# Shaping a nanobody against a DinB-like protein

The surface this nanobody covers is made of helices and loops from distant parts of one chain: a stretch near the N-terminus, a helix and loop in the middle, and a helix toward the C-terminus. The target is a DinB-like domain-containing protein from Bacteroidota. Every structure and every effect on binding described here is computed, and none is measured.

Target sequence: MEKTDSLFISITDRSKVFNLLLKLSPDATPVFGSMTPQHMIEHLIQTIRYSNGTDTISLLYESTKAGQIKTGVIYTDNELPKGFKSPLLPKDGLATLQYVDLQTAINQLRIELEQFDQYFKDNPDAKPVNPLTGELAFEEWLVFHGKHFTHHFKQFGLL

Starting nanobody: QVQLQESGGGLVQAGGSLRLSCAASGYTSGIFITGWYRQAPGKEREFVAAIFSRGTTHYADSVKGRFTISRDNAKNTVYLQMNSLKPEDTAVYYCAAIGLENLSNRYWGQGTQVTVSS

This is the structural model for those sequences.
């Protein structure tokens, strides 16, 4: 019996993340949802910024629901559901893009990931709030970002 | 690449204690999370407790305050100390591990039975 398929990528494998992103065309159509490639990258940027000391955000749900989401995301093998929509995303349409093009957004994602590394090097006990789950420690954020990047990389056929 | 062996299960009266062990072998240096899960007859497997390689721990609400997860790095072994056991804790307990560099397949042990008599 062979168990070679990965469930999730790790953002600590920085070269794998960006090698996969080399395959992302600006014109690519998502397999699910309605994001363009650049909207997807900018969405990942924002989520990293909640974990790298740049932006703060309050928990969106009551503590019981947030605890259930935390257990389900961090402490099980469950993938994020393909129909999942963050309550932070616009109800209709797409968020306003902040960068001039896809390559600029990808360059910014690299910077944000480097800041994530530095933030937790400087603040190893920090527990920045994830708006869905509540406070996450460094290792819990690694699991969350792994699942979140995997979800969106599958959205564009990169995985 | 990682093999997990649980031990320490058995029959115990309600209110008693047991300590489960999960010994890891193979490519253990890559283990990022080790956790305990349990499955009672006719129920889905549920999360019990986990410990990260750097020491962060997390517990299901149903066991918080009664169970303690810990690690002996020299032995590559994770323990679950179960105190104040209740009949509702009766289940097969499974150890599972995940590596950091590739949050890939969770490696599972074979399970150890815990039976708490009333």

Residues are numbered sequentially along each chain, without an antibody numbering scheme. Each round alters the parent sequence, meaning the best design so far, and is compared with it. Substitutions are always in the binder, mostly in its binding loops, CDR1 to CDR3.

## CDR2 and the middle of the site

Problem: Round 1 changes Ala50 to Tyr in CDR2. What does a much larger side chain do here?

Solution: It is expected to reduce affinity sharply, and it is dropped. Ala50 rests against the target's Tyr75, as does the binder's Phe47. With tyrosine, no reliable bound arrangement emerges. The likely reason is that a second ring needs space already occupied by Tyr75.

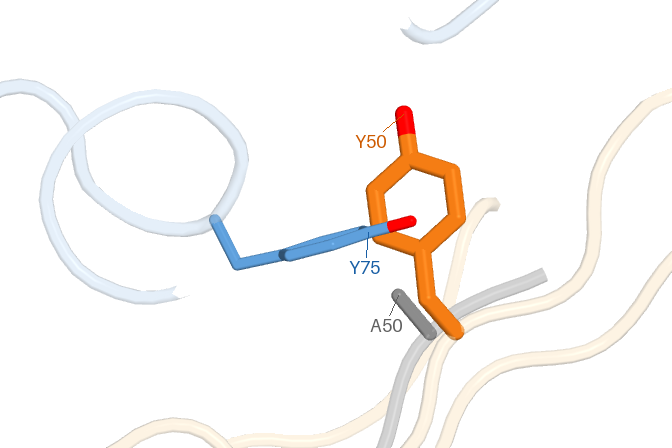
Ala50 to Tyr beside target Tyr75, with the old side chain gray, the new one orange and the target's residues blue. Here and below, any dashes link polar atoms that lie close in one sampled model; a bond that most other predictions lack is treated as absent in the text.

Problem: Round 2 changes Arg54 to His, also in CDR2. Can histidine stand in for arginine?

Solution: A large loss of affinity is predicted, so Arg54 stays. Arginine lies along the target's Phe138 and Glu139, whereas the histidine variant cannot be placed with confidence. Shorter and mostly uncharged, histidine probably lacks the reach and charge that suit this acidic spot.

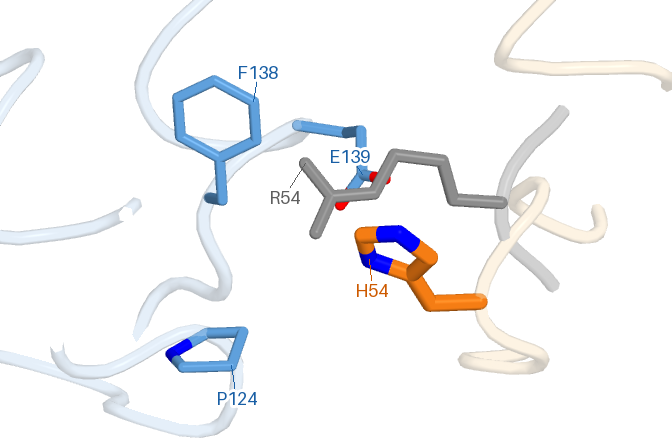
Arg54 to His, with target Pro124, Phe138 and Glu139.

## CDR3 and the target's N-terminal stretch

Problem: In round 3, Asn105 to Lys adds a positive charge to CDR3. How does the design fare?

Solution: The substitution is expected to enhance affinity, and it joins the parent sequence. Asparagine only grazes the target's Lys3, Thr4 and Asp5, and lysine just brushes the last two. Nearby, the binder's Ser104 gains a hydrogen bond to the backbone of target Phe8, while Leu103 loses contact with that residue. A small loop adjustment or attraction to Asp5 may help, though no salt bridge appears.

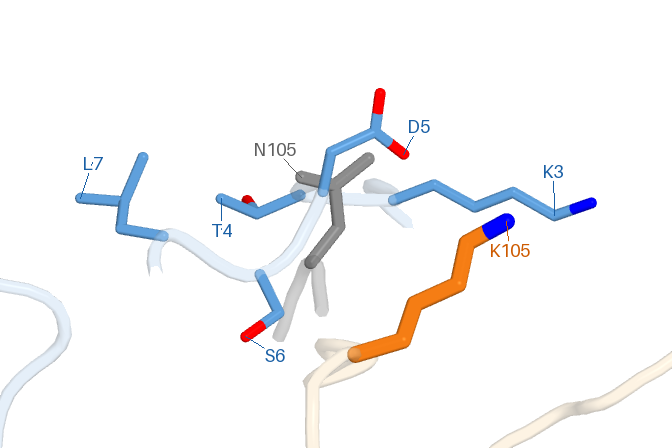
Asn105 to Lys, with the target stretch from Lys3 to Leu7.

Problem: Round 4 combines Ser104 to Arg with Lys105 to Glu. What follows from rearranging the charges in CDR3?

Solution: Predicted affinity is about the same, and neither is kept. Arg104 retains the bond to the target's Phe8 backbone and adds a backbone-to-backbone bond with Ser6. Elsewhere, binder Ser53 bonds to target Glu139 and binder Trp108 meets target Lys3. However, Arg104 sits near the target's Lys16 and Glu105 near its Asp5, so repulsion may offset the gains.

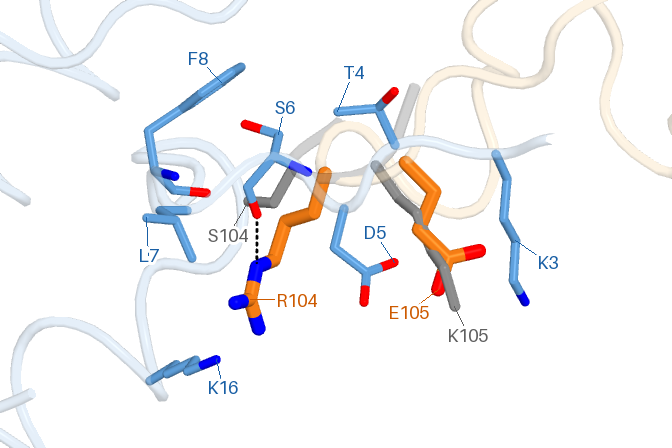
Ser104 to Arg and Lys105 to Glu, with target residues including Asp5, Ser6, Phe8 and Lys16.

## CDR2 between the target's helices

Problem: Round 5 changes Phe52 to Thr. What happens when CDR2 trades a ring for a small polar group?

Solution: The modelled affinity rises, and Thr52 is carried forward. Phenylalanine touches the target's Tyr75, Glu139 and Glu140, while threonine keeps only Glu139. The binder shifts, bringing its Ile33 against Glu139 and letting Ser53 hydrogen-bond to that residue through both backbone and side chain. Binder Phe32 leaves target Val143, and binder Arg106 loses its snug contact with target Asp77. Removing bulk seems to let CDR2 settle around the glutamate.

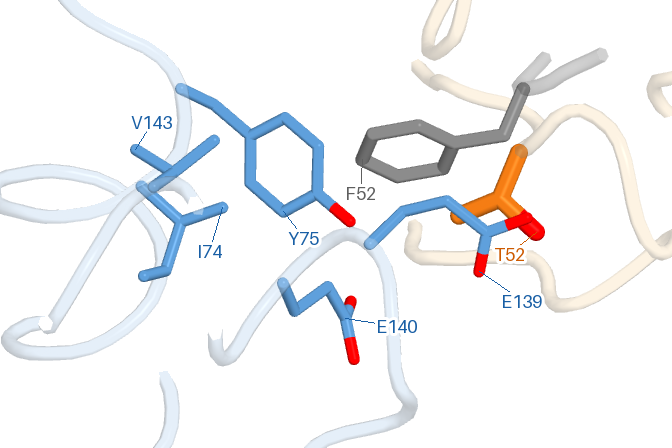
Phe52 to Thr, with target residues including Tyr75, Glu139 and Glu140.

Problem: Round 6 changes His58 to Asp. Does an acid suit this end of CDR2?

Solution: It is expected to reduce affinity, so histidine remains. His58 leans on the target's Lys70 and Tyr75 and hydrogen-bonds to Thr71. Aspartate still touches Tyr75 and forms a salt bridge with Lys70, but loses the Thr71 bond and lies near the negative Glu140. Those costs apparently outweigh the salt bridge.

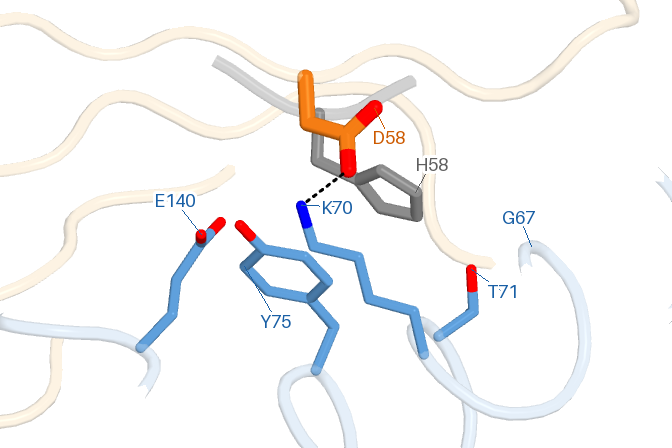
His58 to Asp, with target residues including Lys70, Thr71, Tyr75 and Glu140.

## CDR3 and the neighboring loops

Problem: Round 7 changes Gly99 to Lys in CDR3. Does adding a long side chain matter?

Solution: Little change in affinity is expected, and glycine stays. Neither residue makes lasting contact with the target. In CDR1, Ile31 gains contact with the target's Phe138, Glu139 and Leu142 as Phe32 lets go of the last two, which looks like an even exchange.

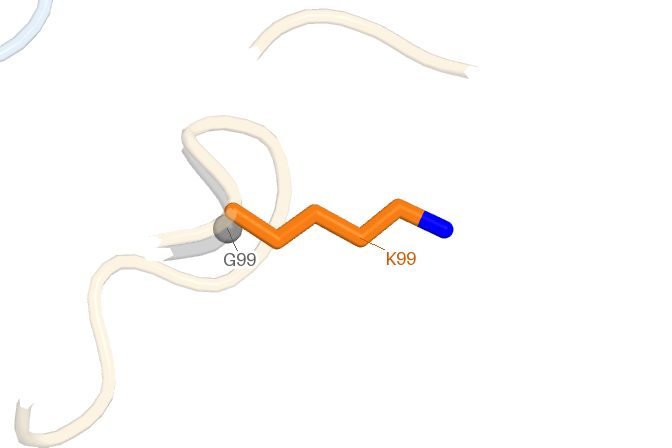
Gly99 to Lys, with no target residue close enough to be drawn.

Problem: Round 8 pairs Phe32 to Leu in CDR1 with Leu100 to Ala in CDR3. What is the effect of shrinking both?

Solution: The pair leaves predicted affinity roughly level and is set aside. Phe32 covers the target's Phe138, Glu139 and Leu142, while Leu32 keeps only Glu139. Leu100 skims target Ser10, Thr12 and Leu142, and alanine skims only Thr12. Either the lost contacts matter little or the two effects cancel.

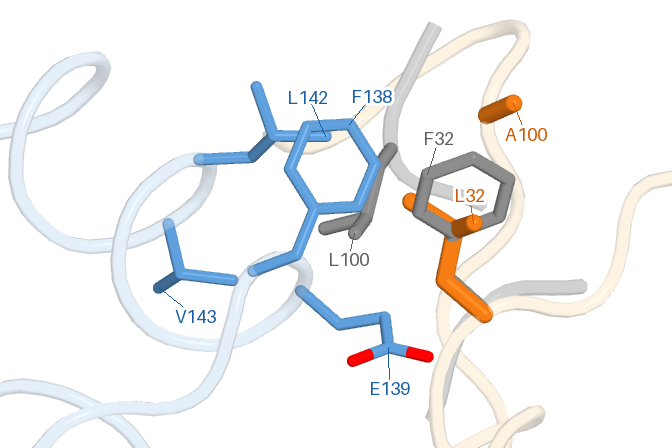
Phe32 to Leu and Leu100 to Ala, with target Phe138, Glu139, Leu142 and Val143.

Problem: Round 9 changes Glu101 to Ser. What does removing this CDR3 charge do?

Solution: Affinity is expected to hold about steady, and the parent sequence stands. Neither side chain engages the target consistently, which fits the outcome.

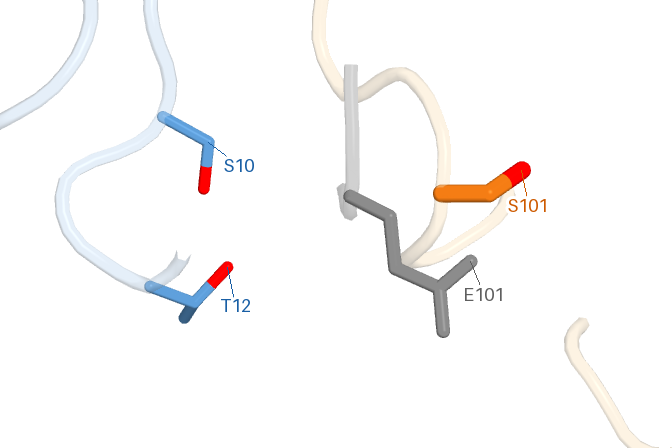
Glu101 to Ser, with target Ser10 and Thr12.

Problem: Round 10 combines Ala50 to Val in CDR2 with Asn102 to His in CDR3. How do these larger residues fare?

Solution: Together they are expected to reduce affinity, and both are discarded. Valine touches the target's Tyr75, as alanine does. His102 makes a backbone hydrogen bond to target Ser6, which asparagine only grazes, but binder Thr56 loses contact with target Lys127. Crowding at position 50 would agree with round 1, although this pair cannot show which substitution is responsible.

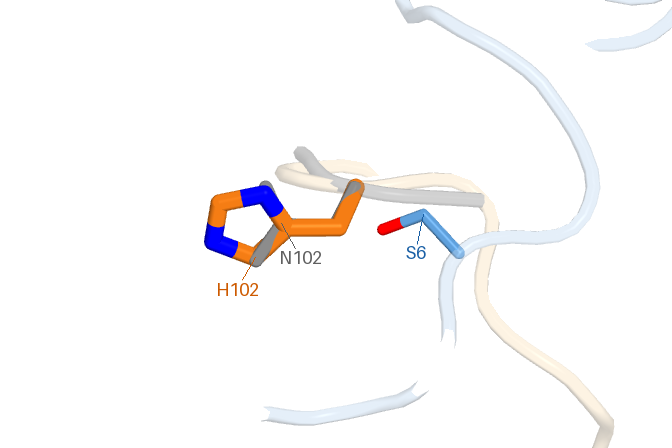
Asn102 to His, with target Ser6.

Problem: Round 11 changes Leu103 to Ile in CDR3. Does the branching of the side chain matter?

Solution: The prediction shows no clear change in affinity, so leucine is retained. Leu103 sits against the target's Ser10, whereas isoleucine lightly touches Ile9, Ser10, Leu142, Val143 and Gly146. The binder's Asp61 also gains a hydrogen bond to target Gln68. Either shape seems acceptable on this largely nonpolar patch.

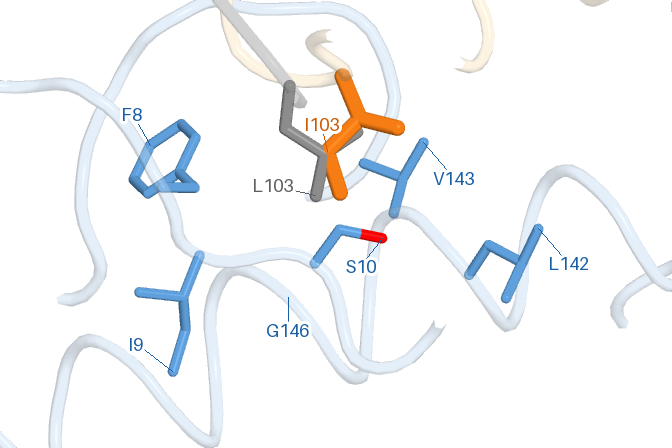
Leu103 to Ile, with target residues including Ile9, Ser10, Leu142 and Val143.

Problem: Round 12 brings together Phe32 to Leu and Glu101 to Ser. How do they behave as a pair?

Solution: The combination is expected to enhance affinity, and both enter the parent sequence. Leu32 again keeps target Glu139 while giving up Phe138 and Leu142, and position 101 still has no stable partner. The contacts do not explain the gain. Neither substitution earns the credit alone, since Ser101 is neutral by itself and Leu32 is neutral alongside Ala100.

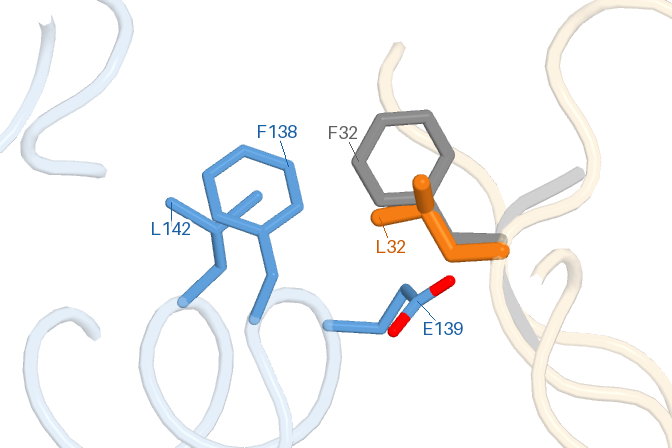
Phe32 to Leu, with target Phe138, Glu139 and Leu142.

Problem: Round 13 changes Leu100 to Tyr and Lys105 to Ser. What does this redistribution of bulk in CDR3 do?

Solution: Computed affinity hardly moves, and the pair is not adopted. Tyr100 keeps leucine's contact with target Thr12 and also reaches Leu142. Lys105 lies loosely near target Asp5 and Asp77, and serine near Asp77 only. Extra contact at one position may balance lost attraction at the other.

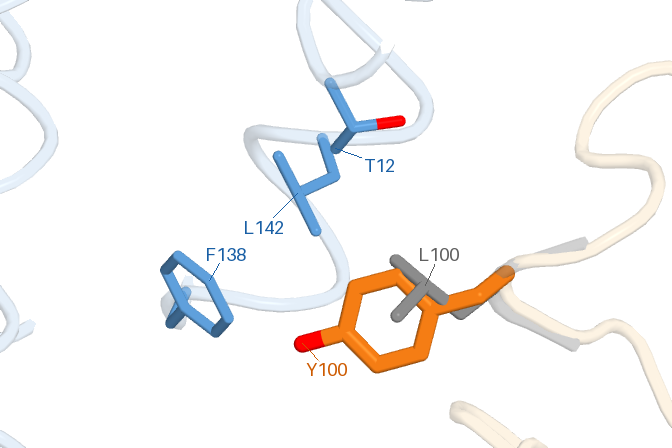
Leu100 to Tyr, with target Thr12, Phe138 and Leu142.

## Around the target's Glu139

Problem: Round 14 changes Arg54 to Asp. What does reversing this CDR2 charge do?

Solution: Weaker binding is predicted, and arginine stays. Arg54 now lies against the target's Pro124, Phe138 and Glu139, hydrogen-bonding to the Pro124 backbone and, through its own backbone, to Glu139. Aspartate loses these contacts and sits near the negative Asp125 and Glu139. Binder Arg106 also leaves target Tyr75, and Leu103 moves from target Phe8 to Ser10. As with histidine, lost reach and positive charge are plausible causes, here joined by repulsion.

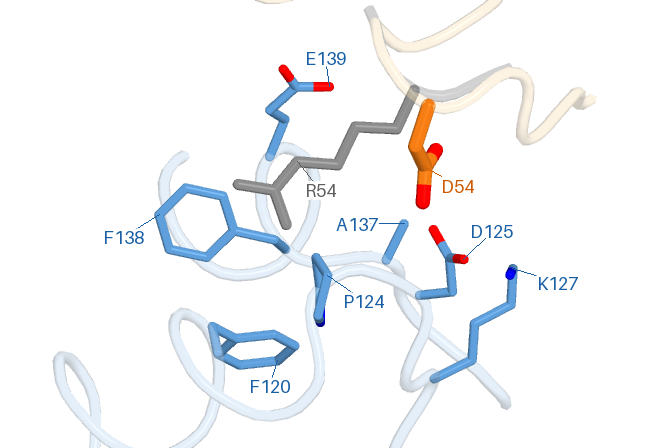
Arg54 to Asp, with target residues including Pro124, Asp125, Phe138 and Glu139.

Problem: Round 15 changes Leu32 to Glu. Does a negative charge suit CDR1?

Solution: This is expected to reduce affinity, so Leu32 is kept. Both side chains touch the target's Glu139, but glutamate brings a like charge to it. Binder Arg54 loses its close fit against target Phe138 and Glu139, and Leu103 leaves target Phe8, although Ser104 gains a bond to the Phe8 backbone. Repulsion probably unsettles the neighboring contacts.

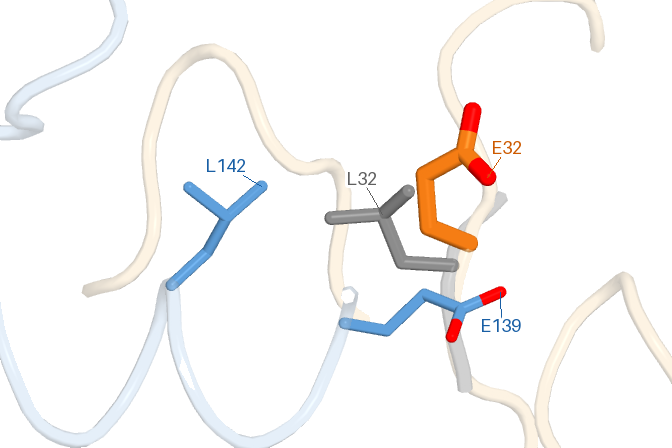
Leu32 to Glu, with target Glu139 and Leu142.

## The assembled interface

The best design overall comes from round 12 and carries Phe32 to Leu, Phe52 to Thr, Glu101 to Ser and Asn105 to Lys. Its interface is modelled with confidence, and its predicted affinity is far above that of the starting nanobody.

Final nanobody: QVQLQESGGGLVQAGGSLRLSCAASGYTSGILITGWYRQAPGKEREFVAAITSRGTTHYADSVKGRFTISRDNAKNTVYLQMNSLKPEDTAVYYCAAIGLSNLSKRYWGQGTQVTVSS

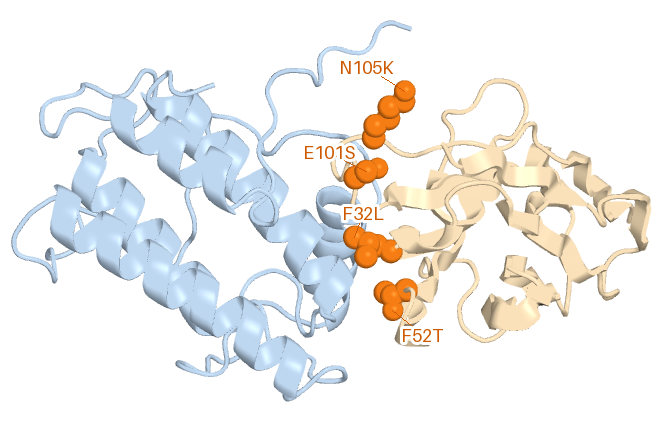
The whole final complex, with the target pale blue, the binder pale orange and the side chains that differ from the start as orange spheres.

## What this target wants from a binder

The predictions favor a binder that surrounds the target's Tyr75 and Glu139. Around Tyr75, they favor a small residue at binder position 50 and a histidine at 58 that can bond to target Thr71. Binder Ile33, Tyr37, Phe47 and Arg106 complete this region, with Arg106 forming a salt bridge to target Asp77, though none of these is varied here.

Around Glu139, they favor a small threonine at binder position 52, beside the hydrogen-bonding Ser53, and a long, positive arginine at 54. Position 32 does best as leucine in combination with Ser101. In CDR3, positions 99 to 101 and 103 appear more tolerant, and lysine is preferred to asparagine at 105.

The predictions argue against bulk at position 50, a shorter replacement for Arg54, and acids at 32, 54 or 58, where they approach the target's Asp125, Glu139 or Glu140. A new salt bridge or hydrogen bond is worth judging together with the contacts it displaces and the charges around it.